Designing a minibinder against bacterial 3,4-dihydroxy-2-butanone-4-phosphate synthase

The site poses a mixed chemical problem. The target offers the edge of a beta strand, Ile14 to Thr17, where a binder strand can pair backbone to backbone. Around that edge lie greasy patches, built from residues such as Ile4, Ala26, Met28, Val131, Leu132, Leu144 and Ile159. Threaded between them are many acids, among them Glu3, Glu12, Asp19, Asp21, Glu135 and Asp162, with a few bases such as Arg22 and Arg48. A binder has to cover the grease without burying charges that have no partner.

The target is 3,4-dihydroxy-2-butanone-4-phosphate synthase, a bacterial enzyme of riboflavin synthesis. Its sequence is: MEEIIKALRNNEIIIVTDDEDRENEADMVCAGENVTGEMINIMAKYARGLICTPIGKNIAKQFDLDMMVQNNTDNHETAFTVSIDHVNTETGISAFERAETIRALADNNTKASDFRRPGHVFPLIAKDKGVLVREGHTEATVDLMRISNLKEIGLCCEIMADDG

The binder is a 69-residue minibinder with three strands, one helix and connecting loops. The starting sequence is: ERASIGPKDDSGRIIRFAVIDFKTKSFKAIAFPIEDEDESLEELLQRQIKAFKNGEVPESEDYELTFDI

Backbone model:
Amino acid sequence: MEEIIKALRNNEIIIVTDDEDRENEADMVCAGENVTGEMINIMAKYARGLICTPIGKNIAKQFDLDMMVQNNTDNHETAFTVSIDHVNTETGISAFERAETIRALADNNTKASDFRRPGHVFPLIAKDKGVLVREGHTEATVDLMRISNLKEIGLCCEIMADDG
Amino acid sequence: ERASIGPKDDSGRIIRFAVIDFKTKSFKAIAFPIEDEDESLEELLQRQIKAFKNGEVPESEDYELTFDI
């Protein structure tokens, strides 16, 4: 674990997987604090899944990030908020713009009004007790941030397998 | 041109896996050295995920994490 903590604190991308599920899904994961456009480009190019931003509940409250839908009918009940772009971005979709939006969640000077809604960054709200109360990669990502003494802002992107 | 997960120095030739066991609420850390300099990052990722699924990865010591409430 010390190597994983060091990697996350050094802005490295790690692979997070569960070994108990039949599908054996894997996510690229990194810290959102100080994330770079290059890290997002790696996720977009090589993982090819939806890039999401797991966050702690206090961060969601701080920035008024409301649930995307009130009655969540998703099979896994994933806690998507409304999507966001920082007001300083143009289209908001480029890797560097998404990195700017995500870093803004970690900036103590950012206000809720600094985000446009909707946008191209997709926050996910992790349960406060993490994987202890919900068995999900959202919670696992935020727990890894907590363990690493980083702000409760991570990135995850599922690594898409070749077609089956 | 090769993409890298992790630093691009000699140590950046390692892919790091955090394996979560939801039943025990623990994380296991596994490091894979990059063995073939000509392999694309996508090929490497698919090979390592497949190897993990088949139990062909090096064993590491388990790290049990308990979160205080």

Every structure and every binding outcome below is computed, not measured, so read each one as a prediction. Each design is compared with the parent sequence, meaning the best design so far. At the outset, the model does not settle on a reliable placement for the binder, so no starting contacts can be assigned.

1. The first design carries two mutations, Ile5Val in the N-terminal loop and Phe52Tyr in the helix. Neither old residue has a contact that can be trusted. The sequence containing Ile5Val and Phe52Tyr is predicted to bind the target with unchanged tightness, so the parent sequence stays as it is. The new residues have no dependable placement either. Both changes are modest, one trimming a greasy side chain and the other adding a hydroxyl to a ring, but the contacts cannot say why nothing shifts.

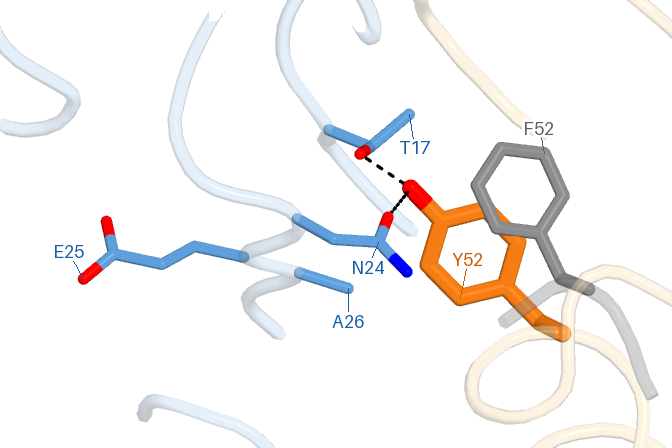
Phe52Tyr, with the old side chain in gray, the new one in orange and target residues Thr17, Asn24, Glu25 and Ala26 in blue; the old binder is laid onto the new pose. Throughout, dashed lines are the polar contacts of just the one model drawn; the text goes by what most predictions agree on, which may be fewer bonds.

2. This design makes one mutation in the helix, Leu44Phe. Leu44 has no assignable partner on the target. If I had to sum up Leu44Phe in a word, it'd be neutral, as far as the prediction goes, and the parent sequence is kept. Phe44 finds no lasting contact with the target. A larger greasy side chain probably adds little where it has nothing to cover.

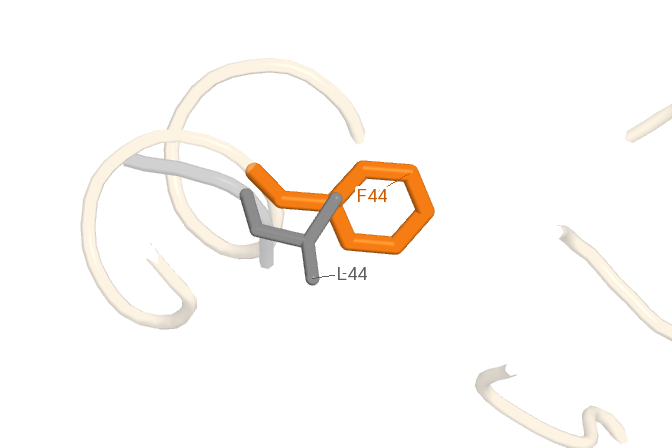
Leu44Phe in the binder helix, with no target residue close enough to be drawn.

3. Three mutations come together here: Ile15Val and Ala18Glu in the first strand, and Ala29Met in the second. The contacts of all three old residues are still undefined. As far as binding the target goes, the trio is predicted to be detrimental, and the parent sequence does not change. The new side chains have no reliable placement, so the loss cannot be assigned to any one of them. Ala18Glu does add a negative charge against a target rich in acids, which may contribute.

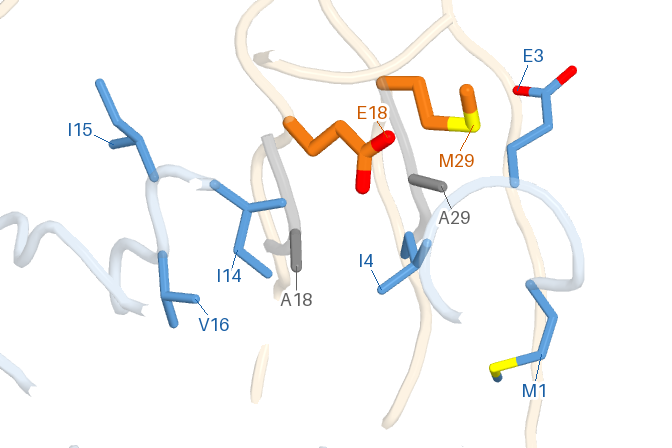
Ala18Glu and Ala29Met, with target residues Met1, Glu3, Ile4, Ile14, Ile15 and Val16.

4. This design has a single mutation in the helix, Ile49Lys, which swaps a greasy side chain for a positively charged one. Ile49 has no defined contact beforehand. If you make Ile49Lys in this binder, predicted binding goes up, and by a large margin, so this becomes the parent sequence. The model now places the binder with confidence, and Lys49 rests against the target's Asn24. A positive charge probably suits this acidic neighborhood better than isoleucine does, although one contact hardly accounts for so large a change.

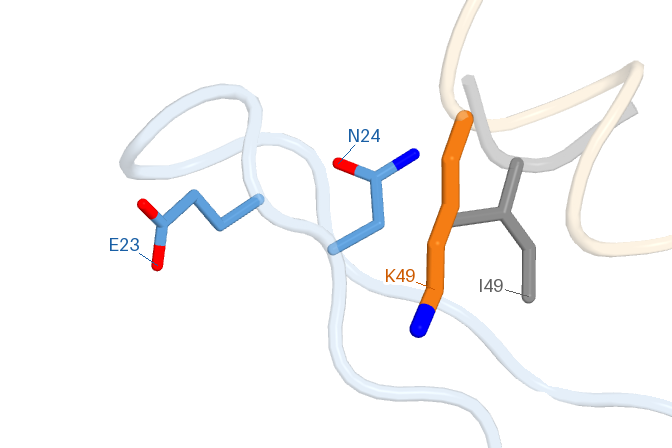
Ile49Lys, with target residues Glu23 and Asn24; the old binder is laid onto the new pose.

5. The two mutations here are Ala3Lys in the N-terminal loop and Leu45Asn in the helix. Ala3 lies against the target's Glu38 and Met39, and its backbone hydrogen-bonds to Glu38. Leu45 covers Ala26 and Ile159. The sequence containing Ala3Lys and Leu45Asn is predicted to bind the target far more loosely, and the parent sequence stands. Lys3 keeps no lasting contact, while Asn45 still touches Ala26 but leaves Ile159. Nearby, the binder's Ile5 also lets go of the target's Ile13 and Ile15. A polar asparagine is probably a poor cover for a greasy patch, but the two mutations are not separated.

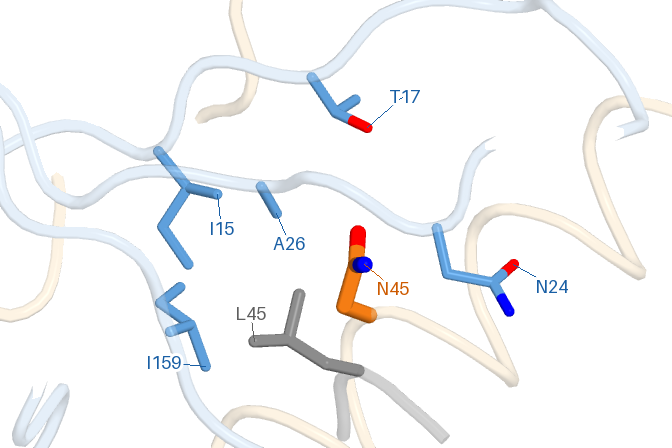
Leu45Asn, with target residues Ile15, Thr17, Asn24, Ala26 and Ile159.

6. This design changes neighbors in the first strand, with Phe17Leu and Ala18Val. Phe17 lies on the target's Ile15. Ala18 touches Ile4, and its backbone pairs with the backbones of Ile15 and Thr17. If I had to sum up Phe17Leu with Ala18Val in a word, it'd be worse, by prediction, and the parent sequence is retained. Leu17 reaches both Ile15 and Thr17, while Val18 keeps the old contacts and adds Leu144. Away from the mutations, the binder's Ala3 leaves Glu38 and Met39, and Ser4 loses a hydrogen bond to Glu12. The local contacts look no poorer, so they do not explain the result.

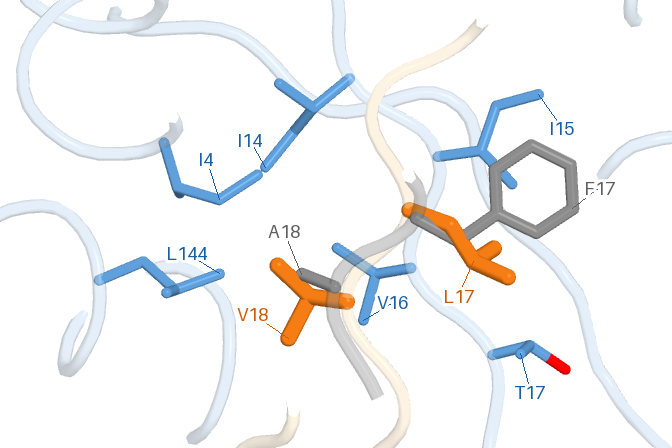
Phe17Leu and Ala18Val, with target residues Ile4, Ile14, Ile15, Val16, Thr17 and Leu144.

7. A single mutation in the helix, Lys53Arg, exchanges one positive side chain for another. Lys53 makes only glancing contact with the target's Arg22. As far as binding the target goes, Lys53Arg is predicted to be neutral, and the parent sequence carries on unchanged. Arg53 holds no lasting contact. With the charge preserved and so little contact to lose, a flat result is unsurprising.

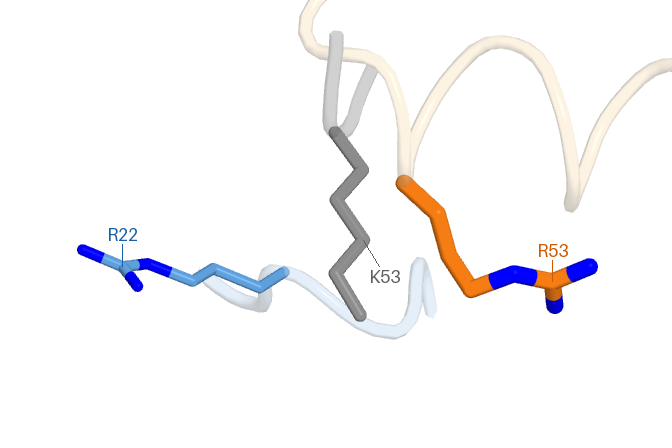
Lys53Arg, with target residue Arg22.

8. Three mutations are combined: Phe17Val and Ala18Thr in the first strand, and Glu42Lys in the helix. Phe17 and Ala18 start with the contacts described in paragraph 6. Glu42 forms a salt bridge with the target's Arg48, touches Ala161 and Asp162, and hydrogen-bonds to the backbone of Asp162, whose like charge sits close by. If you make these three mutations in this binder, predicted binding goes down, and the parent sequence holds. Val17 stays on Ile15. Thr18 keeps the strand pairing but trades Ile4 for Val16. Lys42 hydrogen-bonds to the backbones of Asn24 and Ile159 and still touches Ala161. Losing the salt bridge to Arg48 may cost something, though the other two mutations could matter as much.

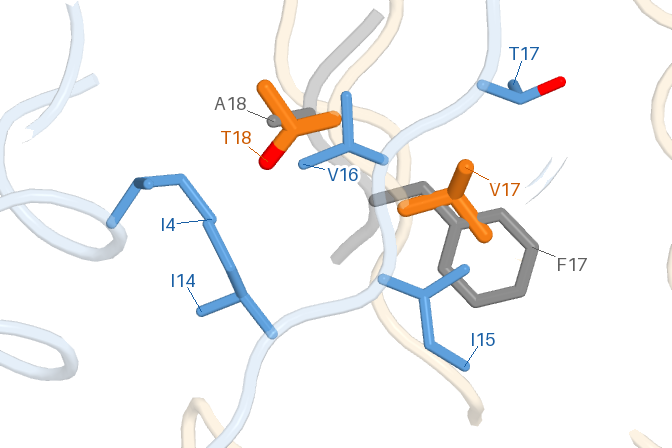
Phe17Val and Ala18Thr, with target residues Ile4, Ile14, Ile15, Val16 and Thr17.

9. This design pairs Phe27Leu in the second strand with Asp68Leu in the C-terminal loop. Phe27 covers the target's Met1, Ala140, Asp143 and Leu144, whereas Asp68 only grazes Leu132. The sequence containing Phe27Leu and Asp68Leu is predicted to bind the target more tightly, and it becomes the parent sequence. Leu27 keeps only Met1, while Leu68 now covers Ile147. Elsewhere, the binder's Arg16 gains a salt bridge with Glu12. Replacing a charged side chain with a greasy one beside Ile147 is a plausible source of the gain, but the pair was not split.

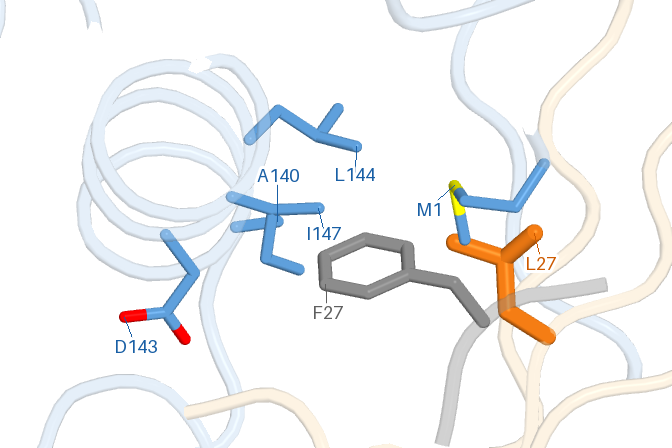
Phe27Leu, with target residues Met1, Ala140, Asp143, Leu144 and Ile147.

10. Here Ala3Arg in the N-terminal loop joins two helix mutations, Gln48Asn and Lys53Arg. Ala3 grazes the target's Ile42, and neither Gln48 nor Lys53 has a lasting contact. If I had to sum up the three together in a word, it'd be worse, and by a wide predicted margin, so the parent sequence remains. The binder no longer has a dependable placement, which leaves no new contacts to read. Lys53Arg alone was neutral in an earlier parent, so suspicion leans toward the other two, but nothing here settles it.

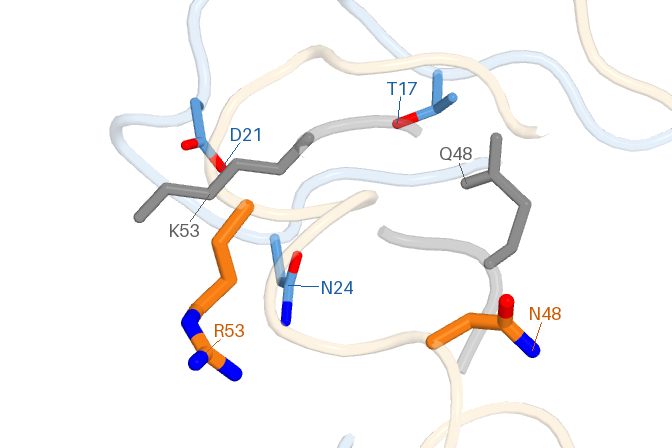
Gln48Asn and Lys53Arg, with target residues Thr17, Asp21 and Asn24; the variant is laid onto the earlier design's pose.

11. One mutation, Lys49Ile, puts the original isoleucine back into the helix. In the parent sequence, Lys49 lies against the target's Asp21 and Asn24 and forms a salt bridge with Asp21. As far as binding the target goes, Lys49Ile is predicted to be strongly detrimental, and the parent sequence keeps its lysine. With Ile49 the binder loses its reliable placement. Isoleucine cannot answer the charge of Asp21, which is the likeliest reason.

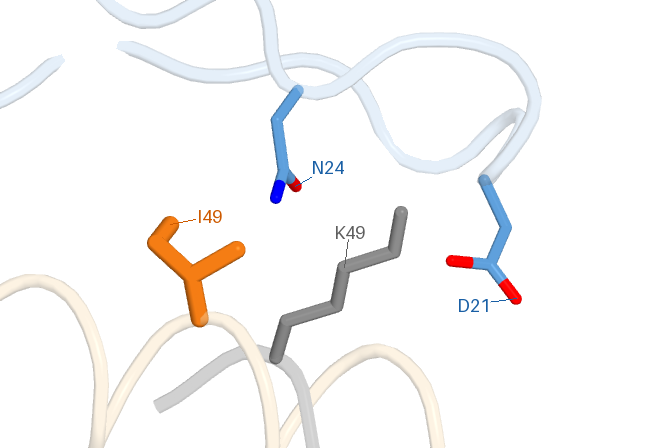
Lys49Ile, with target residues Asp21 and Asn24; the variant is laid onto the earlier design's pose.

12. Three mutations are spread across the binder: Phe17Met in the first strand, Lys25Phe in the second and Leu41Asp in the helix. Phe17 lies on the target's Ile15 and Thr17. Lys25 forms a salt bridge with Glu135, hydrogen-bonds to the backbone of Val131 and covers Leu132. Leu41 covers Met28, Tyr46 and Ile159. If you make these three mutations in this binder, predicted binding goes down sharply, and the parent sequence is unchanged. No dependable contacts remain. Lys25Phe gives up a charge that Glu135 was pairing with, and Leu41Asp puts a charge into a largely greasy patch; either could be costly, and the design cannot rank them.

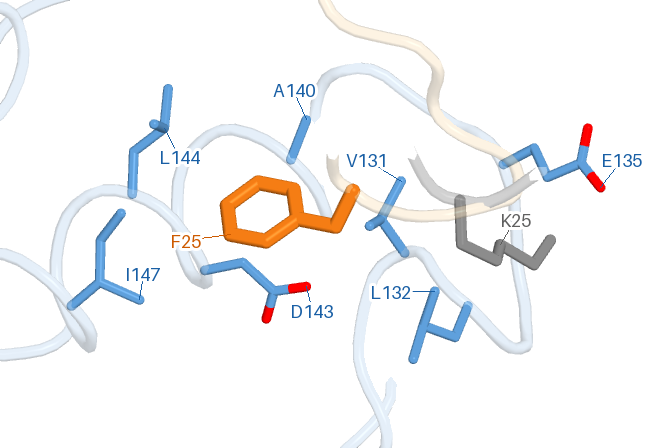
Lys25Phe, with target residues Val131, Leu132, Glu135, Ala140, Asp143, Leu144 and Ile147.

13. The only mutation is Arg16Ser in the first strand. Arg16 forms salt bridges with the target's Glu3 and Glu12, lies against Glu3, Ile4 and Ile14, and pairs through its backbone with that of Ile15. The sequence containing Arg16Ser is predicted to bind the target far more loosely, and the parent sequence keeps Arg16. Ser16 preserves the backbone pairing and touches Ile14, but both salt bridges are gone. Serine is probably too short and has no charge to offer the two glutamates.

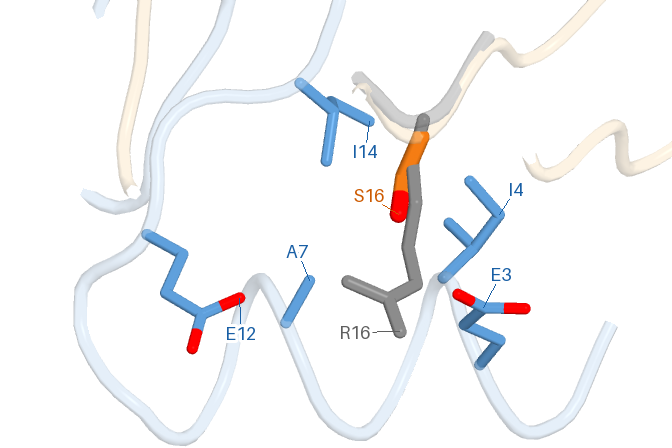
Arg16Ser, with target residues Glu3, Ile4, Ala7, Glu12 and Ile14.

14. Two loop mutations, Ile5Leu and Pro7Tyr, are made alongside Glu42Asn in the helix. Ile5 covers the target's Met28, and Pro7 has no lasting contact. Glu42 touches Ala161 and Asp162 and hydrogen-bonds to the backbone of Asp162, with the like charge of Asp162 nearby. If I had to sum up this trio in a word, it'd be better, by prediction, and the design becomes the parent sequence. Leu5 moves to Tyr46, and its backbone hydrogen-bonds there. Tyr7 covers Glu12 and Ile13 and hydrogen-bonds to the backbone of Ile13. Asn42 hydrogen-bonds to Asp162 and to the backbone of Met160. Removing a negative charge from beside Asp162 probably helps, though the share of each mutation is unknown.

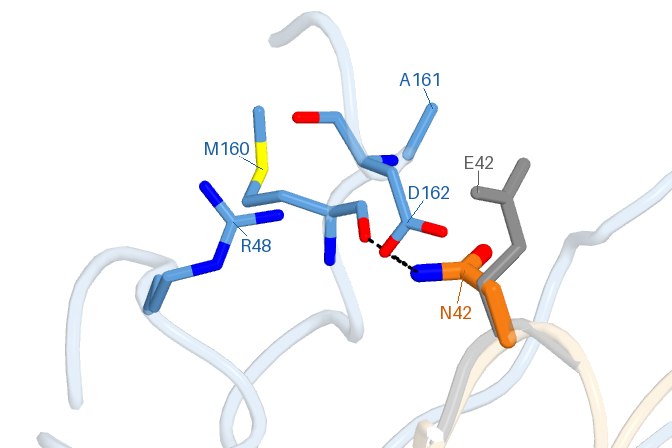
Glu42Asn, with target residues Arg48, Met160, Ala161 and Asp162.

15. Two histidines are introduced, Phe22His in a loop and Leu27His in the second strand. Phe22 covers the target's Asp18, Val131, Glu135, Gly136 and His137, while Leu27 covers Leu144. As far as binding the target goes, the pair is predicted to be strongly detrimental, and the parent sequence stays in place. His22 hydrogen-bonds to Glu135, and its backbone to Asp19, but it leaves Val131. His27 touches Ala140 and Asp143 instead of Leu144. Histidine is more polar than either residue it replaces, so lost greasy cover is a reasonable guess, with the two effects unseparated.

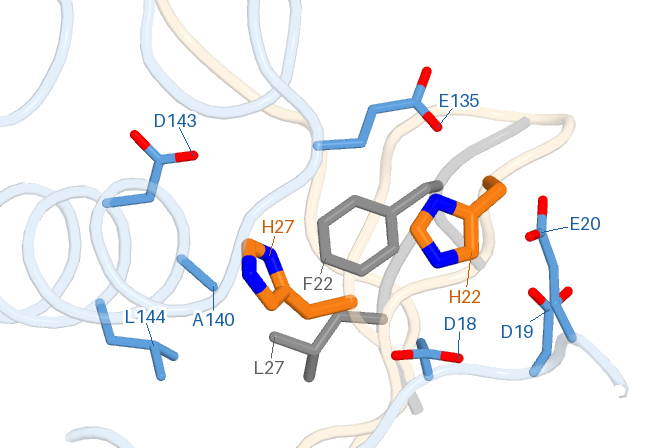
Phe22His and Leu27His, with target residues Asp18, Asp19, Glu20, Glu135, Ala140, Asp143 and Leu144.

16. This design combines Arg16Tyr in the first strand with Asn42Glu in the helix. Arg16 forms a salt bridge with the target's Glu3, lies on Ile14 and pairs through its backbone with Ile15. Asn42 has the contacts it gained in paragraph 14. If you make Arg16Tyr and Asn42Glu in this binder, predicted binding goes down, and the parent sequence is kept. Tyr16 hydrogen-bonds to Glu3, touches Ile4, Ala7 and Ile14, and keeps the strand pairing. Glu42 hydrogen-bonds to the backbone of Asp162 but again sets like charges close together. Both mutations make the charge balance against nearby acids less favorable, which may outweigh the added contact.

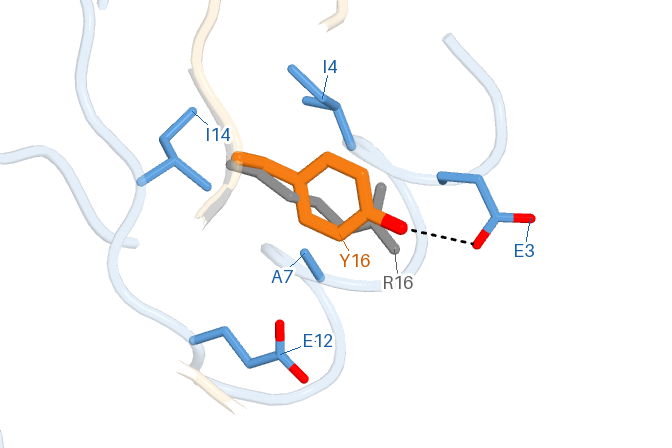
Arg16Tyr, with target residues Glu3, Ile4, Ala7, Glu12 and Ile14.

The best design overall is the one from paragraph 14, carrying Ile5Leu, Pro7Tyr, Phe27Leu, Glu42Asn, Ile49Lys and Asp68Leu. It is predicted to bind far better than the starting sequence, which reads now as: ERASLGYKDDSGRIIRFAVIDFKTKSLKAIAFPIEDEDESLNELLQRQKKAFKNGEVPESEDYELTFLI

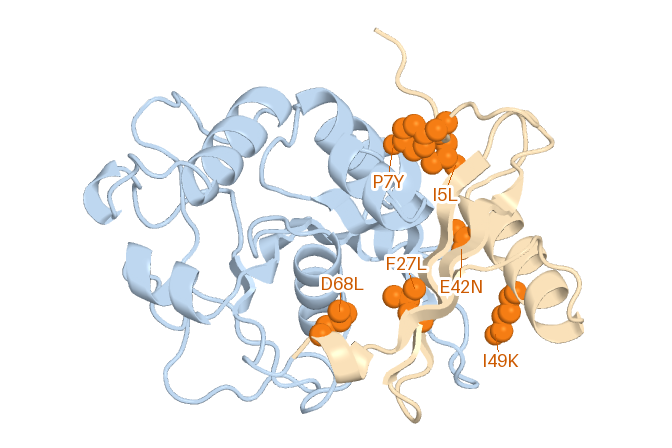
The whole final complex, with the target in pale blue, the binder in pale orange and the side chains that differ from the start as orange spheres.

What this target wants from a binder, so far as the predictions go, is positive charge at a few exact places and greasy cover between them. The clearest evidence is at positions 49 and 16, where single mutations isolate the effect. The predictions favor lysine at 49, near the target's Asp21, and arginine at 16, facing Glu3. Lysine at 25, paired with Glu135, looks worth keeping too, though it was only tested in company.

The predictions also favor greasy side chains at 41 and 45, over Met28, Ala26 and Ile159, and phenylalanine at 22, beside Val131. Leucines at 27 and 68 arrived together in an improved design, so their separate worth is open. The same holds for leucine at 5, tyrosine at 7 and asparagine at 42. At 42, asparagine meets Asp162 without adding another negative charge.

In the first strand, phenylalanine at 17 and alanine at 18 are the cautious choices, since every design that replaced either did worse, always with other mutations present. Positions 44 and 53 tolerated the single changes tried and offer little leverage. What to avoid is an uncharged residue at 16 or 49, an acid near Asp162, and, more tentatively, polar or charged side chains over the greasy patches.